The target is a nucleotidyltransferase, a member of a class of enzymes that transfer nucleotides onto other molecules. The site on it is mostly helical, with a neighboring strand and loops, and it mixes exposed hydrophobic side chains with acidic ones.

Target sequence: MRASEILAANRQRVLGIVEAHGARNVRVFGSVLRGADKEGSDVDLLVDMPAGTSLFDIAGLQLELQDALGIKVDLCTEGELHLLLKDEILAEARPL

The binder is an antibody Fv, with its heavy and light chains each numbered sequentially.

Starting design: VH: EVQLVQSGAEVKKPGSSVKVSCKASGGTSRRIYISWVRQAPGQGLEWMGVIIIISGATDYAQKFQGRVTITADESTSTAYMELSSLRSEDTAVYYCARNGDIPQGLGFAYWGQGTLVTVSS VL: NFMLTQPHSVSESPGKTVTISCTRSSGSITSEHVQWYQQRPGSAPTTVIYRNSNRPSGVPDRFSGSIDSSSNSASLTISGLKTEDEADYYCQSVDRSLSAIVFGGGTKLTVL

This is the structural model for those sequences.
């Protein structure tokens, strides 16, 4: 099953997990957004975390999303995007 | 394949500082956490702090707050740990350790070879 | 703000089974995942168990991890002991309130 199909089937579950962690504005980017995903592709997600979020809180959210989807999740915040790629990722990312 | 390569052994005098490097290579993970863990002779593992390479954000163990500084150079994927005001009890092997490419919890999938720092008067 | 307590040493004969405990002093052992590391003399640690019970690729299935919430502990079990298993073993968890990694004190395993 492709990563895009898994994400689509679990949209509400993902939104619930993100909200439970206090995060907002979950967006998809990368190969899943472009329809270039294959079986075994990761899911690239971008979120806004609340102020004061620790390094371990972000890692915990990523782990819970990965467990729920059963596939690799690459979770990013805007502050973690590489400067060279940030404008491209923000321009292409779309709401889940 | 992920590799962590550390700088070589150092001999230091009390009161000085040491800066150890850890170059990370390989892997596919965007979120790279590098922790520093030390081990005095015959003793257990002691966590010192962590940095996220891409943002430079850090957390430090309370014991080392004020004496340790962890930095990163994202362009070379290298983390640095600087420990100041060295004392003889700072003699230890200093390891860097990294999270896995697929998040495997809040632990360390990869370890550097260790850097012996000897503080002698 | 918790400690992880391990026995200082354990020993057992080749071919037998050993269990190394890791008891959390406050808060629940189930609130964060537990990792286990093996450190052979003169070497860096390596992961043998992550997230309570999972083995990394290359770690033999005779290594297993478990959680016992009633004793507030994690355990590393090594069956079919080999002389190459002689090493120090550390458990590790996270204190989210302090944003800190916590290691157990370590257990020296001797294979006689």
């Amino acid at each position: 099953m492709r990563a895009s199909e898994i994400l689509a089937a679990n949209r509400q579950r993902v939104l619930g997990i993100v909200e439970a962690h206090g995060a907002r504005n979950v967006r998809v980017f990368g190969s899943v957004l472009r329809g270039a995903d294959k079986e075994g592709s990761d899911v690239d997600l971008l979120v806004d975390m609340p102020a004061g979020t620790s390094l371990f809180d972000i890692a915990g959210l990523q782990l819970e999303l990965q467990d729920a989807l059963g596939i690799k999740v690459d979770l990013c915040t805007e502050g973690e995007l590489h400067l060279l790629l940030k404008d491209e990722i923000l321009a292409e990312a779309r709401p889940l | 394949e992920v590799q962590l390569v550390q700088s070589g052994a150092e001999v230091k005098k009390p009161g000085s500082s040491v800066k150890v490097s850890c170059k990370a290579s390989g892997g596919t993970s965007r979120r790279i956490y590098i922790s520093w863990v030390r081990q005095a002779p015959g003793q257990g593992l002691e966590w010192m702090g962590v940095i996220i390479i891409i943002s430079g954000a850090t957390d430090y163990a309370q014991k080392f707050q004020g004496r340790v500084t962890i930095t990163a150079d994202e362009s070379t994927s290298t983390a640095y740990m600087e420990l100041s005001s060295l004392r003889s009890e700072d003699t230890a092997v200093y390891y860097c350790a990294r999270n896995g490419d697929i998040p495997q919890g809040l632990g360390f999938a990869y370890w550097g070879q260790g850097t012996l720092v000897t503080v002698s008067s | 703000n918790f400690m992880l307590t391990q026995p200082h040493s354990v020993s057992e004969s080749p071919g037998k089974t050993v269990t190394i405990s890791c008891t959390r002093s406050s808060g629940s052992i189930t609130s964060e995942h537990v990792q286990w590391y093996q450190q052979r003399p003169g070497s860096a640690p390596t992961t043998v168990i992550y997230r309570n019970s999972n083995r990394p690729s290359g770690v033999p299935d005779r290594f297993s991890g478990s959680i016992d919430s009633s004793s507030n502990s994690a355990s590393l079990t090594i069956s079919g002991l080999k002389t190459e298993d002689e090493a120090d073993y550390y458990c590790q968890s996270v204190d989210r309130s302090l944003s800190a990694i916590v290691f157990g004190g370590g257990t020296k395993l001797t294979v006689l």

At the outset, the heavy chain covers target Leu55, reaches along the helix to Gln66, and pairs arginines with target Asp74 and Glu80. The light chain gathers around target Phe56 and also meets Leu63 and Asp67.

All structures and binding effects here are model predictions, and experiments might show something different. Each variant is built on and compared with the reference, meaning the best design so far.

## Light Ser99 to alanine

The first variant puts alanine in place of light Ser99, a CDR-L3 residue resting against target Phe56. Predicted binding is improved, and this becomes the reference. Alanine touches the same ring, so the gain may come from offering it a small side chain without a polar hydroxyl.

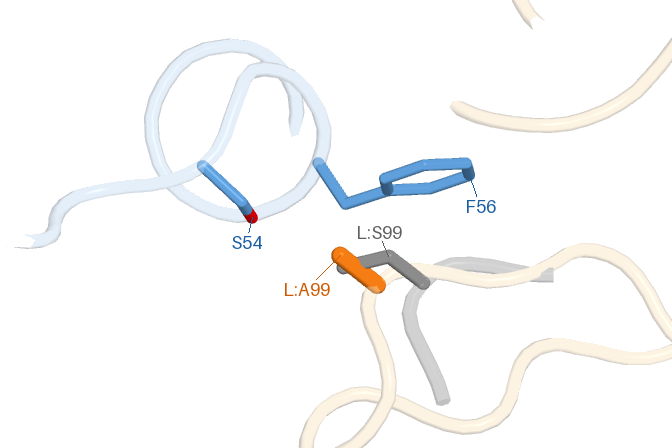
Light Ser99 (old side chain, gray) changed to alanine (new, orange), with target Ser54 and Phe56 in blue. Throughout, dashed lines are the polar contacts of just the one model drawn; the text follows the consensus of the predictions, so the two can differ.

## Heavy Arg30 to tyrosine

Tyrosine goes in place of heavy Arg30, which forms salt bridges from CDR-H1 to target Asp44 and Asp74. The variant is predicted to bind more weakly, so arginine stays. Tyrosine lies against target Cys76, which probably does not make up for the lost charge pairing.

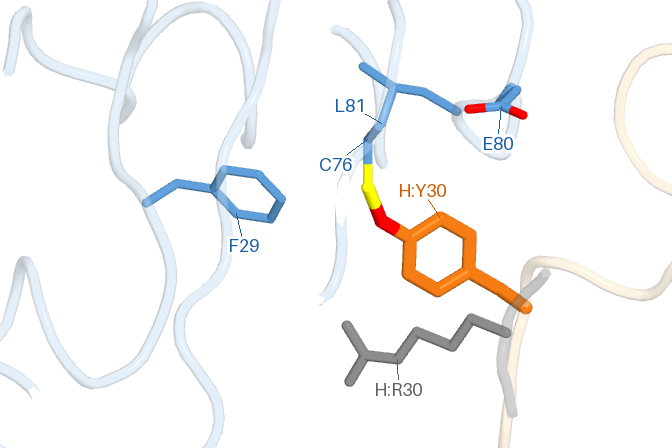
Tyrosine in place of heavy Arg30 near target Phe29, Cys76, Glu80 and Leu81, with the old binder overlaid on the new pose.

## Light Arg51 to phenylalanine

In CDR-L2, light Arg51 leans on target Leu63 and forms a salt bridge with Asp67. Phenylalanine in its place is predicted to diminish binding and is dropped. The ring keeps the Leu63 contact but cannot pair with the aspartate, a likely cause. Contacts also shift elsewhere: heavy Arg30 and Arg31 gain some, while light Arg96 loses its salt bridge to target Asp57.

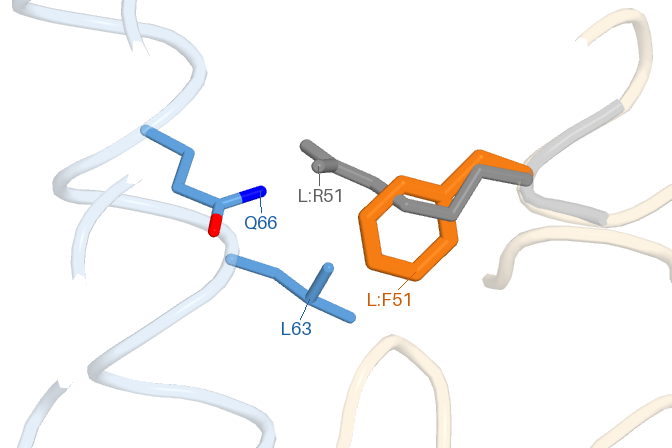
Phenylalanine in place of light Arg51 near target Leu63 and Gln66, with the old binder overlaid on the new pose.

## Light Ile101 to serine

Next comes serine in place of light Ile101, another CDR-L3 neighbor of target Phe56. The mutation is expected to help and joins the reference. Serine still meets the ring, while heavy Val50 gains contact with target Leu55 and light Ala99 eases away from Phe56. A smaller side chain may let this hydrophobic patch settle better between the two chains.

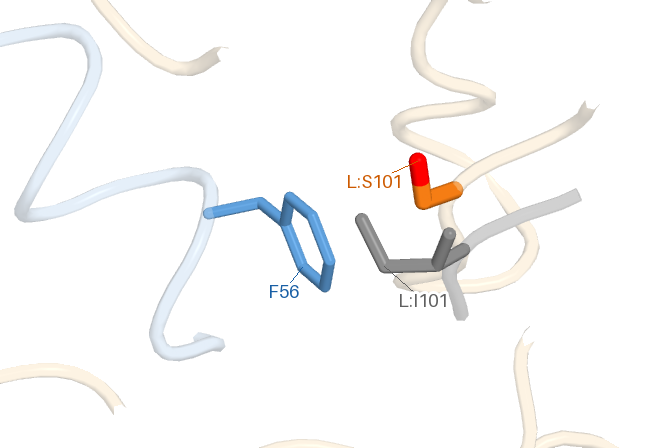
Serine in place of light Ile101, beside target Phe56.

## Heavy Asn99 and Ile102 to methionine

This variant has methionine in place of both heavy Asn99 and heavy Ile102 in CDR-H3. The asparagine has no lasting target contact, and the isoleucine touches target Gln66. Together the mutations are predicted to boost binding, and both are kept.

Heavy Met99 only grazes target Ala59, while Met102 spreads across target Gln62, Leu63 and Gln66. A flexible side chain may follow the helix surface well, but neither mutation can be credited alone.

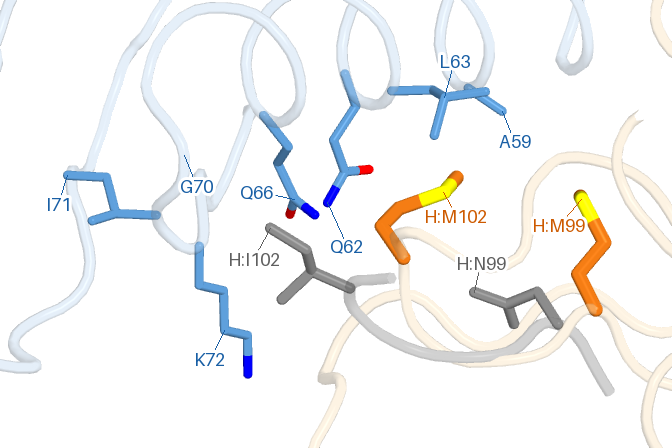
Methionines in place of heavy Asn99 and Ile102, with target residues including Ala59, Gln62, Leu63 and Gln66.

## Heavy Ala57 to serine, light Val94 to leucine

Serine goes in place of heavy Ala57, which brushes target Leu55, and leucine in place of light Val94, which sits against target Phe56. Predicted binding is essentially unchanged, and neither is kept. Both new residues contact the target much as the old ones do. Heavy Met99 and Leu106 gain contact with target Ala59 and Leu63, respectively, without evident benefit.

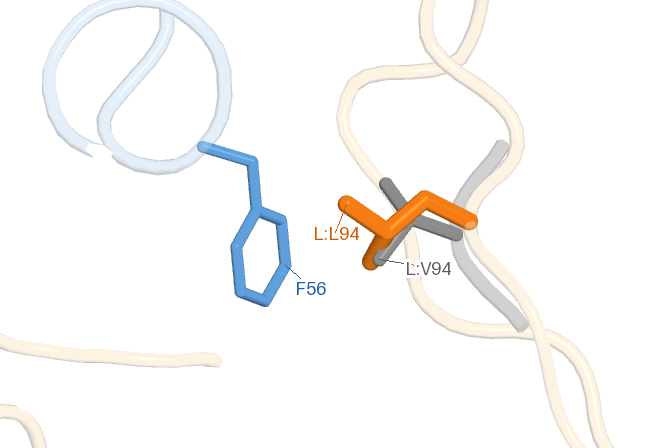
Leucine in place of light Val94, beside target Phe56.

## Light Ala99 to leucine

Light Ala99 now makes only glancing contact with target Ser54 and Phe56. With leucine in its place, predicted binding is reduced, so alanine remains. Leucine presses on Ser54, but light Arg96 loses both its contact with target Phe56 and its salt bridge to Asp57. The added bulk seems to disturb a useful neighbor in the loop.

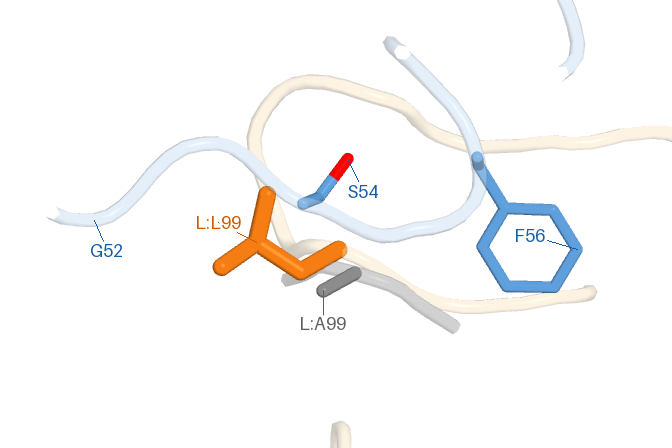
Leucine in place of light Ala99, with target Gly52, Ser54 and Phe56.

## Light Ala100 to methionine

One position along, methionine goes in place of light Ala100, which skims target Phe56. The variant is predicted to bind about as tightly as the reference, which stands. Methionine also just skims the ring, suggesting that its extra length is not directed into the interface.

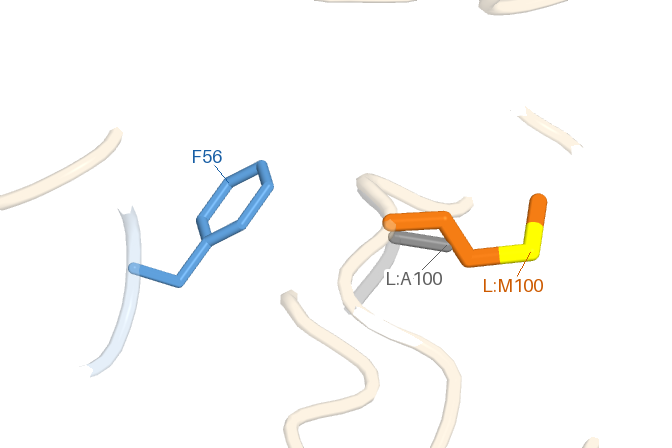
Methionine in place of light Ala100, near target Phe56.

## Heavy Ile52 to proline, light Ser101 to glycine

This pair puts proline in place of heavy Ile52, which lies against target Leu55, and glycine in place of light Ser101, now only faintly touching target Phe56. Predicted binding is sharply reduced, and both are discarded.

The local contacts persist, but heavy Met102 loses target Gln62 and Leu63, while heavy Glu74 picks up target His82. Proline restricts a backbone and glycine loosens it, so either or both could be altering the fit.

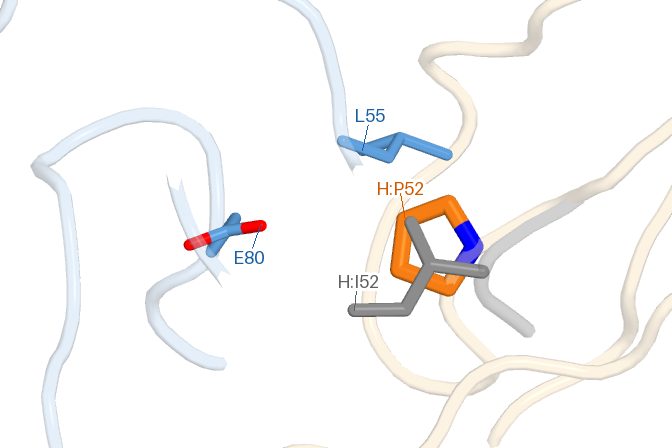
Proline in place of heavy Ile52, with target Leu55 and Glu80.

## Heavy Ile52 to valine

Here the only mutation is valine in place of heavy Ile52, the CDR-H2 contact with target Leu55. Predicted binding is about the same, and the reference keeps isoleucine. Valine still reaches Leu55, so a slightly shorter branched hydrophobic residue appears sufficient.

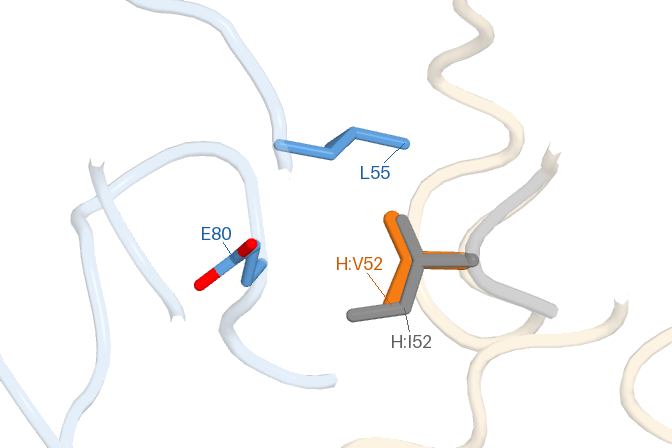
Valine in place of heavy Ile52, with target Leu55 and Glu80.

## Light Ala100 to isoleucine

Isoleucine goes in place of light Ala100, at the fringe of target Phe56. It is expected neither to help nor to hurt, and is not adopted. Isoleucine hardly meets the ring, though heavy Met99, heavy Leu106 and light Ser101 gain target contacts. As with methionine, the side chain seems too peripheral to matter much.

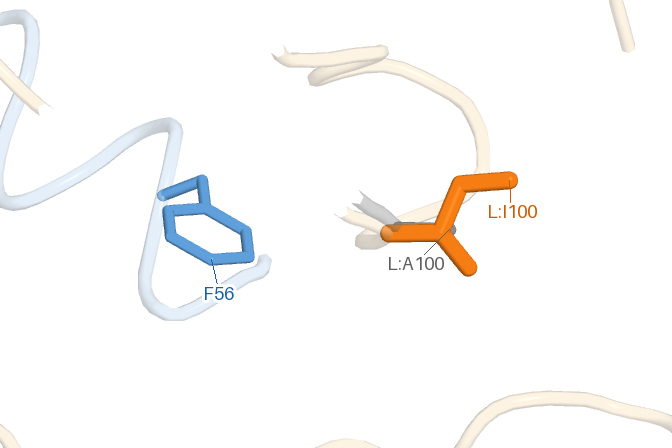
Isoleucine in place of light Ala100, near target Phe56.

## Light Ser101 to arginine

This variant has arginine in place of light Ser101, which grazes target Phe56. It is predicted to bind far more weakly, so serine stays. Arginine finds no stable partner on the target. Heavy Asp59 gains contact with target Leu55, but heavy Val50 loses target Phe56 and heavy Met102 loses target Gln62. A long, charged side chain probably fits poorly beside this hydrophobic patch.

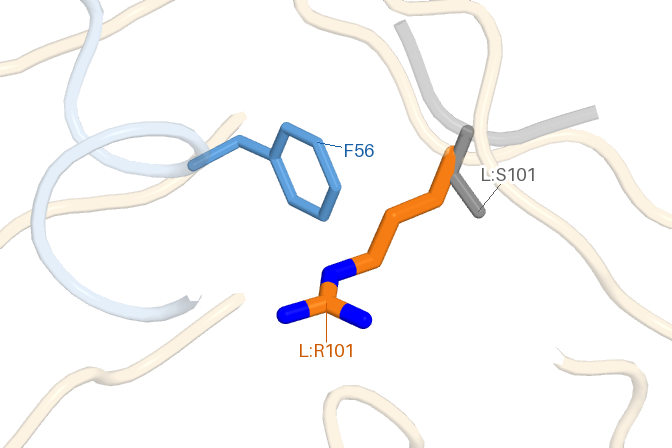
Arginine in place of light Ser101, with target Phe56.

## Heavy Asp59 to tyrosine

Heavy Asp59 in CDR-H2 touches target Ser54 and hydrogen bonds to the backbone of Leu55. Tyrosine in its place is expected to hurt binding badly and is not kept. It contacts both residues, but the hydrogen bond is gone. Heavy Trp47 and Val50 also lose target Phe56, and heavy Met102 loses target Gln62.

Aspartate is well suited to accepting a bond from an exposed backbone NH at the start of a helix. The bulky ring may both remove that anchor and push its neighbors off the target.

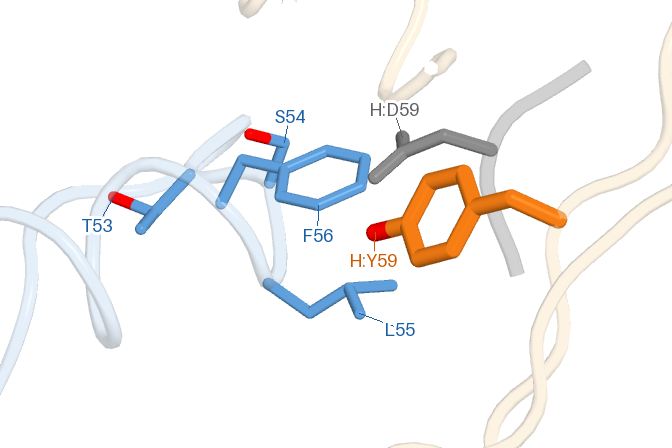
Tyrosine in place of heavy Asp59, with target Thr53, Ser54, Leu55 and Phe56.

## Heavy Arg31 to isoleucine

Isoleucine goes in place of heavy Arg31, which hydrogen bonds to the backbone of target Leu75 and forms a salt bridge with Glu80. Predicted binding is roughly unchanged, and arginine is retained.

Isoleucine only brushes target Asp74, Leu75, Cys76 and Glu80, and heavy Met102 loses part of its helix contact. New interactions may compensate, including a hydrogen bond from heavy Ser55 to target Glu80 and contact between heavy Ile54 and target Leu84.

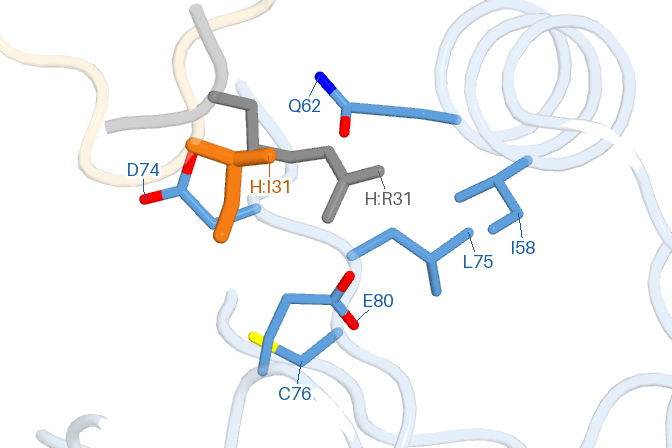
Isoleucine in place of heavy Arg31, with target residues including Asp74, Leu75, Cys76 and Glu80.

## Light Ser101 to valine

With valine in place of light Ser101, a hydrophobic residue takes over the faint contact with target Phe56. The mutation is predicted to diminish binding, and the reference stands. Valine and light Ala99 both sit more firmly against the ring, so closer contact does not explain the result. The position may favor serine's smaller size or its polarity.

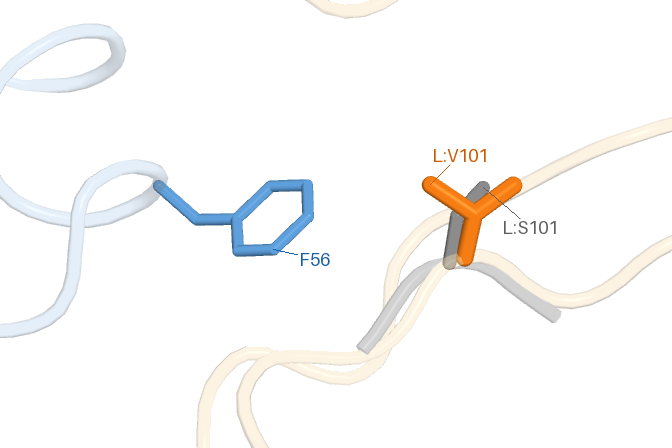
Valine in place of light Ser101, beside target Phe56.

## Light Ser101 to isoleucine

Putting isoleucine in place of light Ser101 restores the starting residue at the edge of target Phe56. Predicted binding is reduced, so serine is kept. Isoleucine rests on the ring, and heavy Glu74 gains contact with target His82. The result agrees with the valine variant, suggesting that branched bulk is unwelcome here.

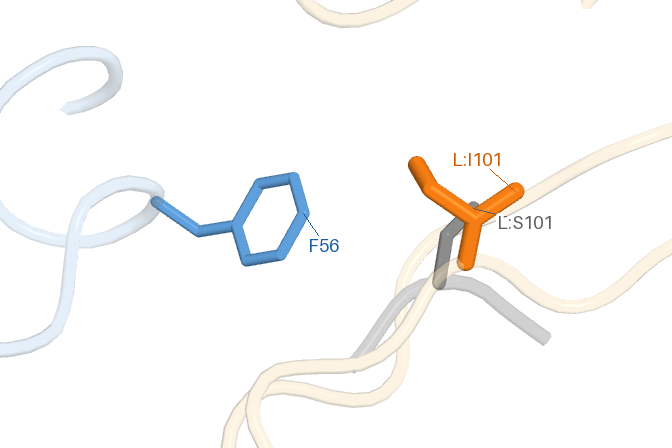
Isoleucine in place of light Ser101, beside target Phe56.

## Heavy Met102 to proline

Proline goes in place of heavy Met102, which spans target Gln62, Leu63 and Gln66. The variant is predicted to bind about equally well, and methionine stays. Proline meets target Lys72 instead, while neighboring heavy Pro103 contacts Gln62 and makes a backbone hydrogen bond to Gln66. The loop apparently has more than one way to engage this helix.

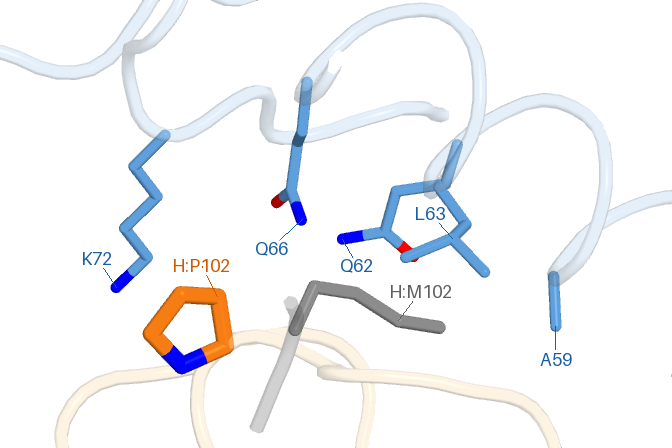
Proline in place of heavy Met102, with target Ala59, Gln62, Leu63, Gln66 and Lys72.

## What the predictions favor

The best design carries alanine in place of light Ser99, serine in place of light Ile101, and methionines in place of heavy Asn99 and Ile102. It is predicted to bind far more tightly than the start, with moderate confidence in the modelled interface.

Final design: VH: EVQLVQSGAEVKKPGSSVKVSCKASGGTSRRIYISWVRQAPGQGLEWMGVIIIISGATDYAQKFQGRVTITADESTSTAYMELSSLRSEDTAVYYCARMGDMPQGLGFAYWGQGTLVTVSS VL: NFMLTQPHSVSESPGKTVTISCTRSSGSITSEHVQWYQQRPGSAPTTVIYRNSNRPSGVPDRFSGSIDSSSNSASLTISGLKTEDEADYYCQSVDRSLAASVFGGGTKLTVL

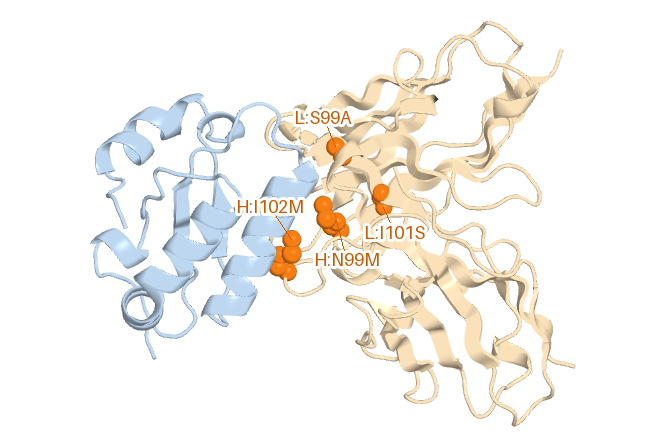
The final complex, with the target in pale blue, the binder in pale orange and side chains that differ from the start as orange spheres.

The predictions favor a hydrophobic cradle for target Leu55 and Phe56, built from heavy Tyr33, Trp47, Val50 and Ile52 with light Val94 and Arg96. Valine serves as well at heavy position 52. Beside this cradle, small residues do best: alanine at light 99 and serine at light 101. Light 100 accepts larger hydrophobic residues without gain.

Around that center, the predictions favor specific polar partners: heavy Asp59 for the target's Leu55 backbone, light Arg51 for target Asp67, and arginine over tyrosine at heavy 30, although its salt bridges are not evident in the final model. Heavy Arg31 is more replaceable. Along the helix, the methionine pair at heavy 99 and 102 is favored, with proline a comparable option at 102.

The changes to avoid are aromatic replacements for heavy Asp59, heavy Arg30 or light Arg51, proline at heavy 52 combined with glycine at light 101, and added bulk at light 99 or 101, above all arginine at 101.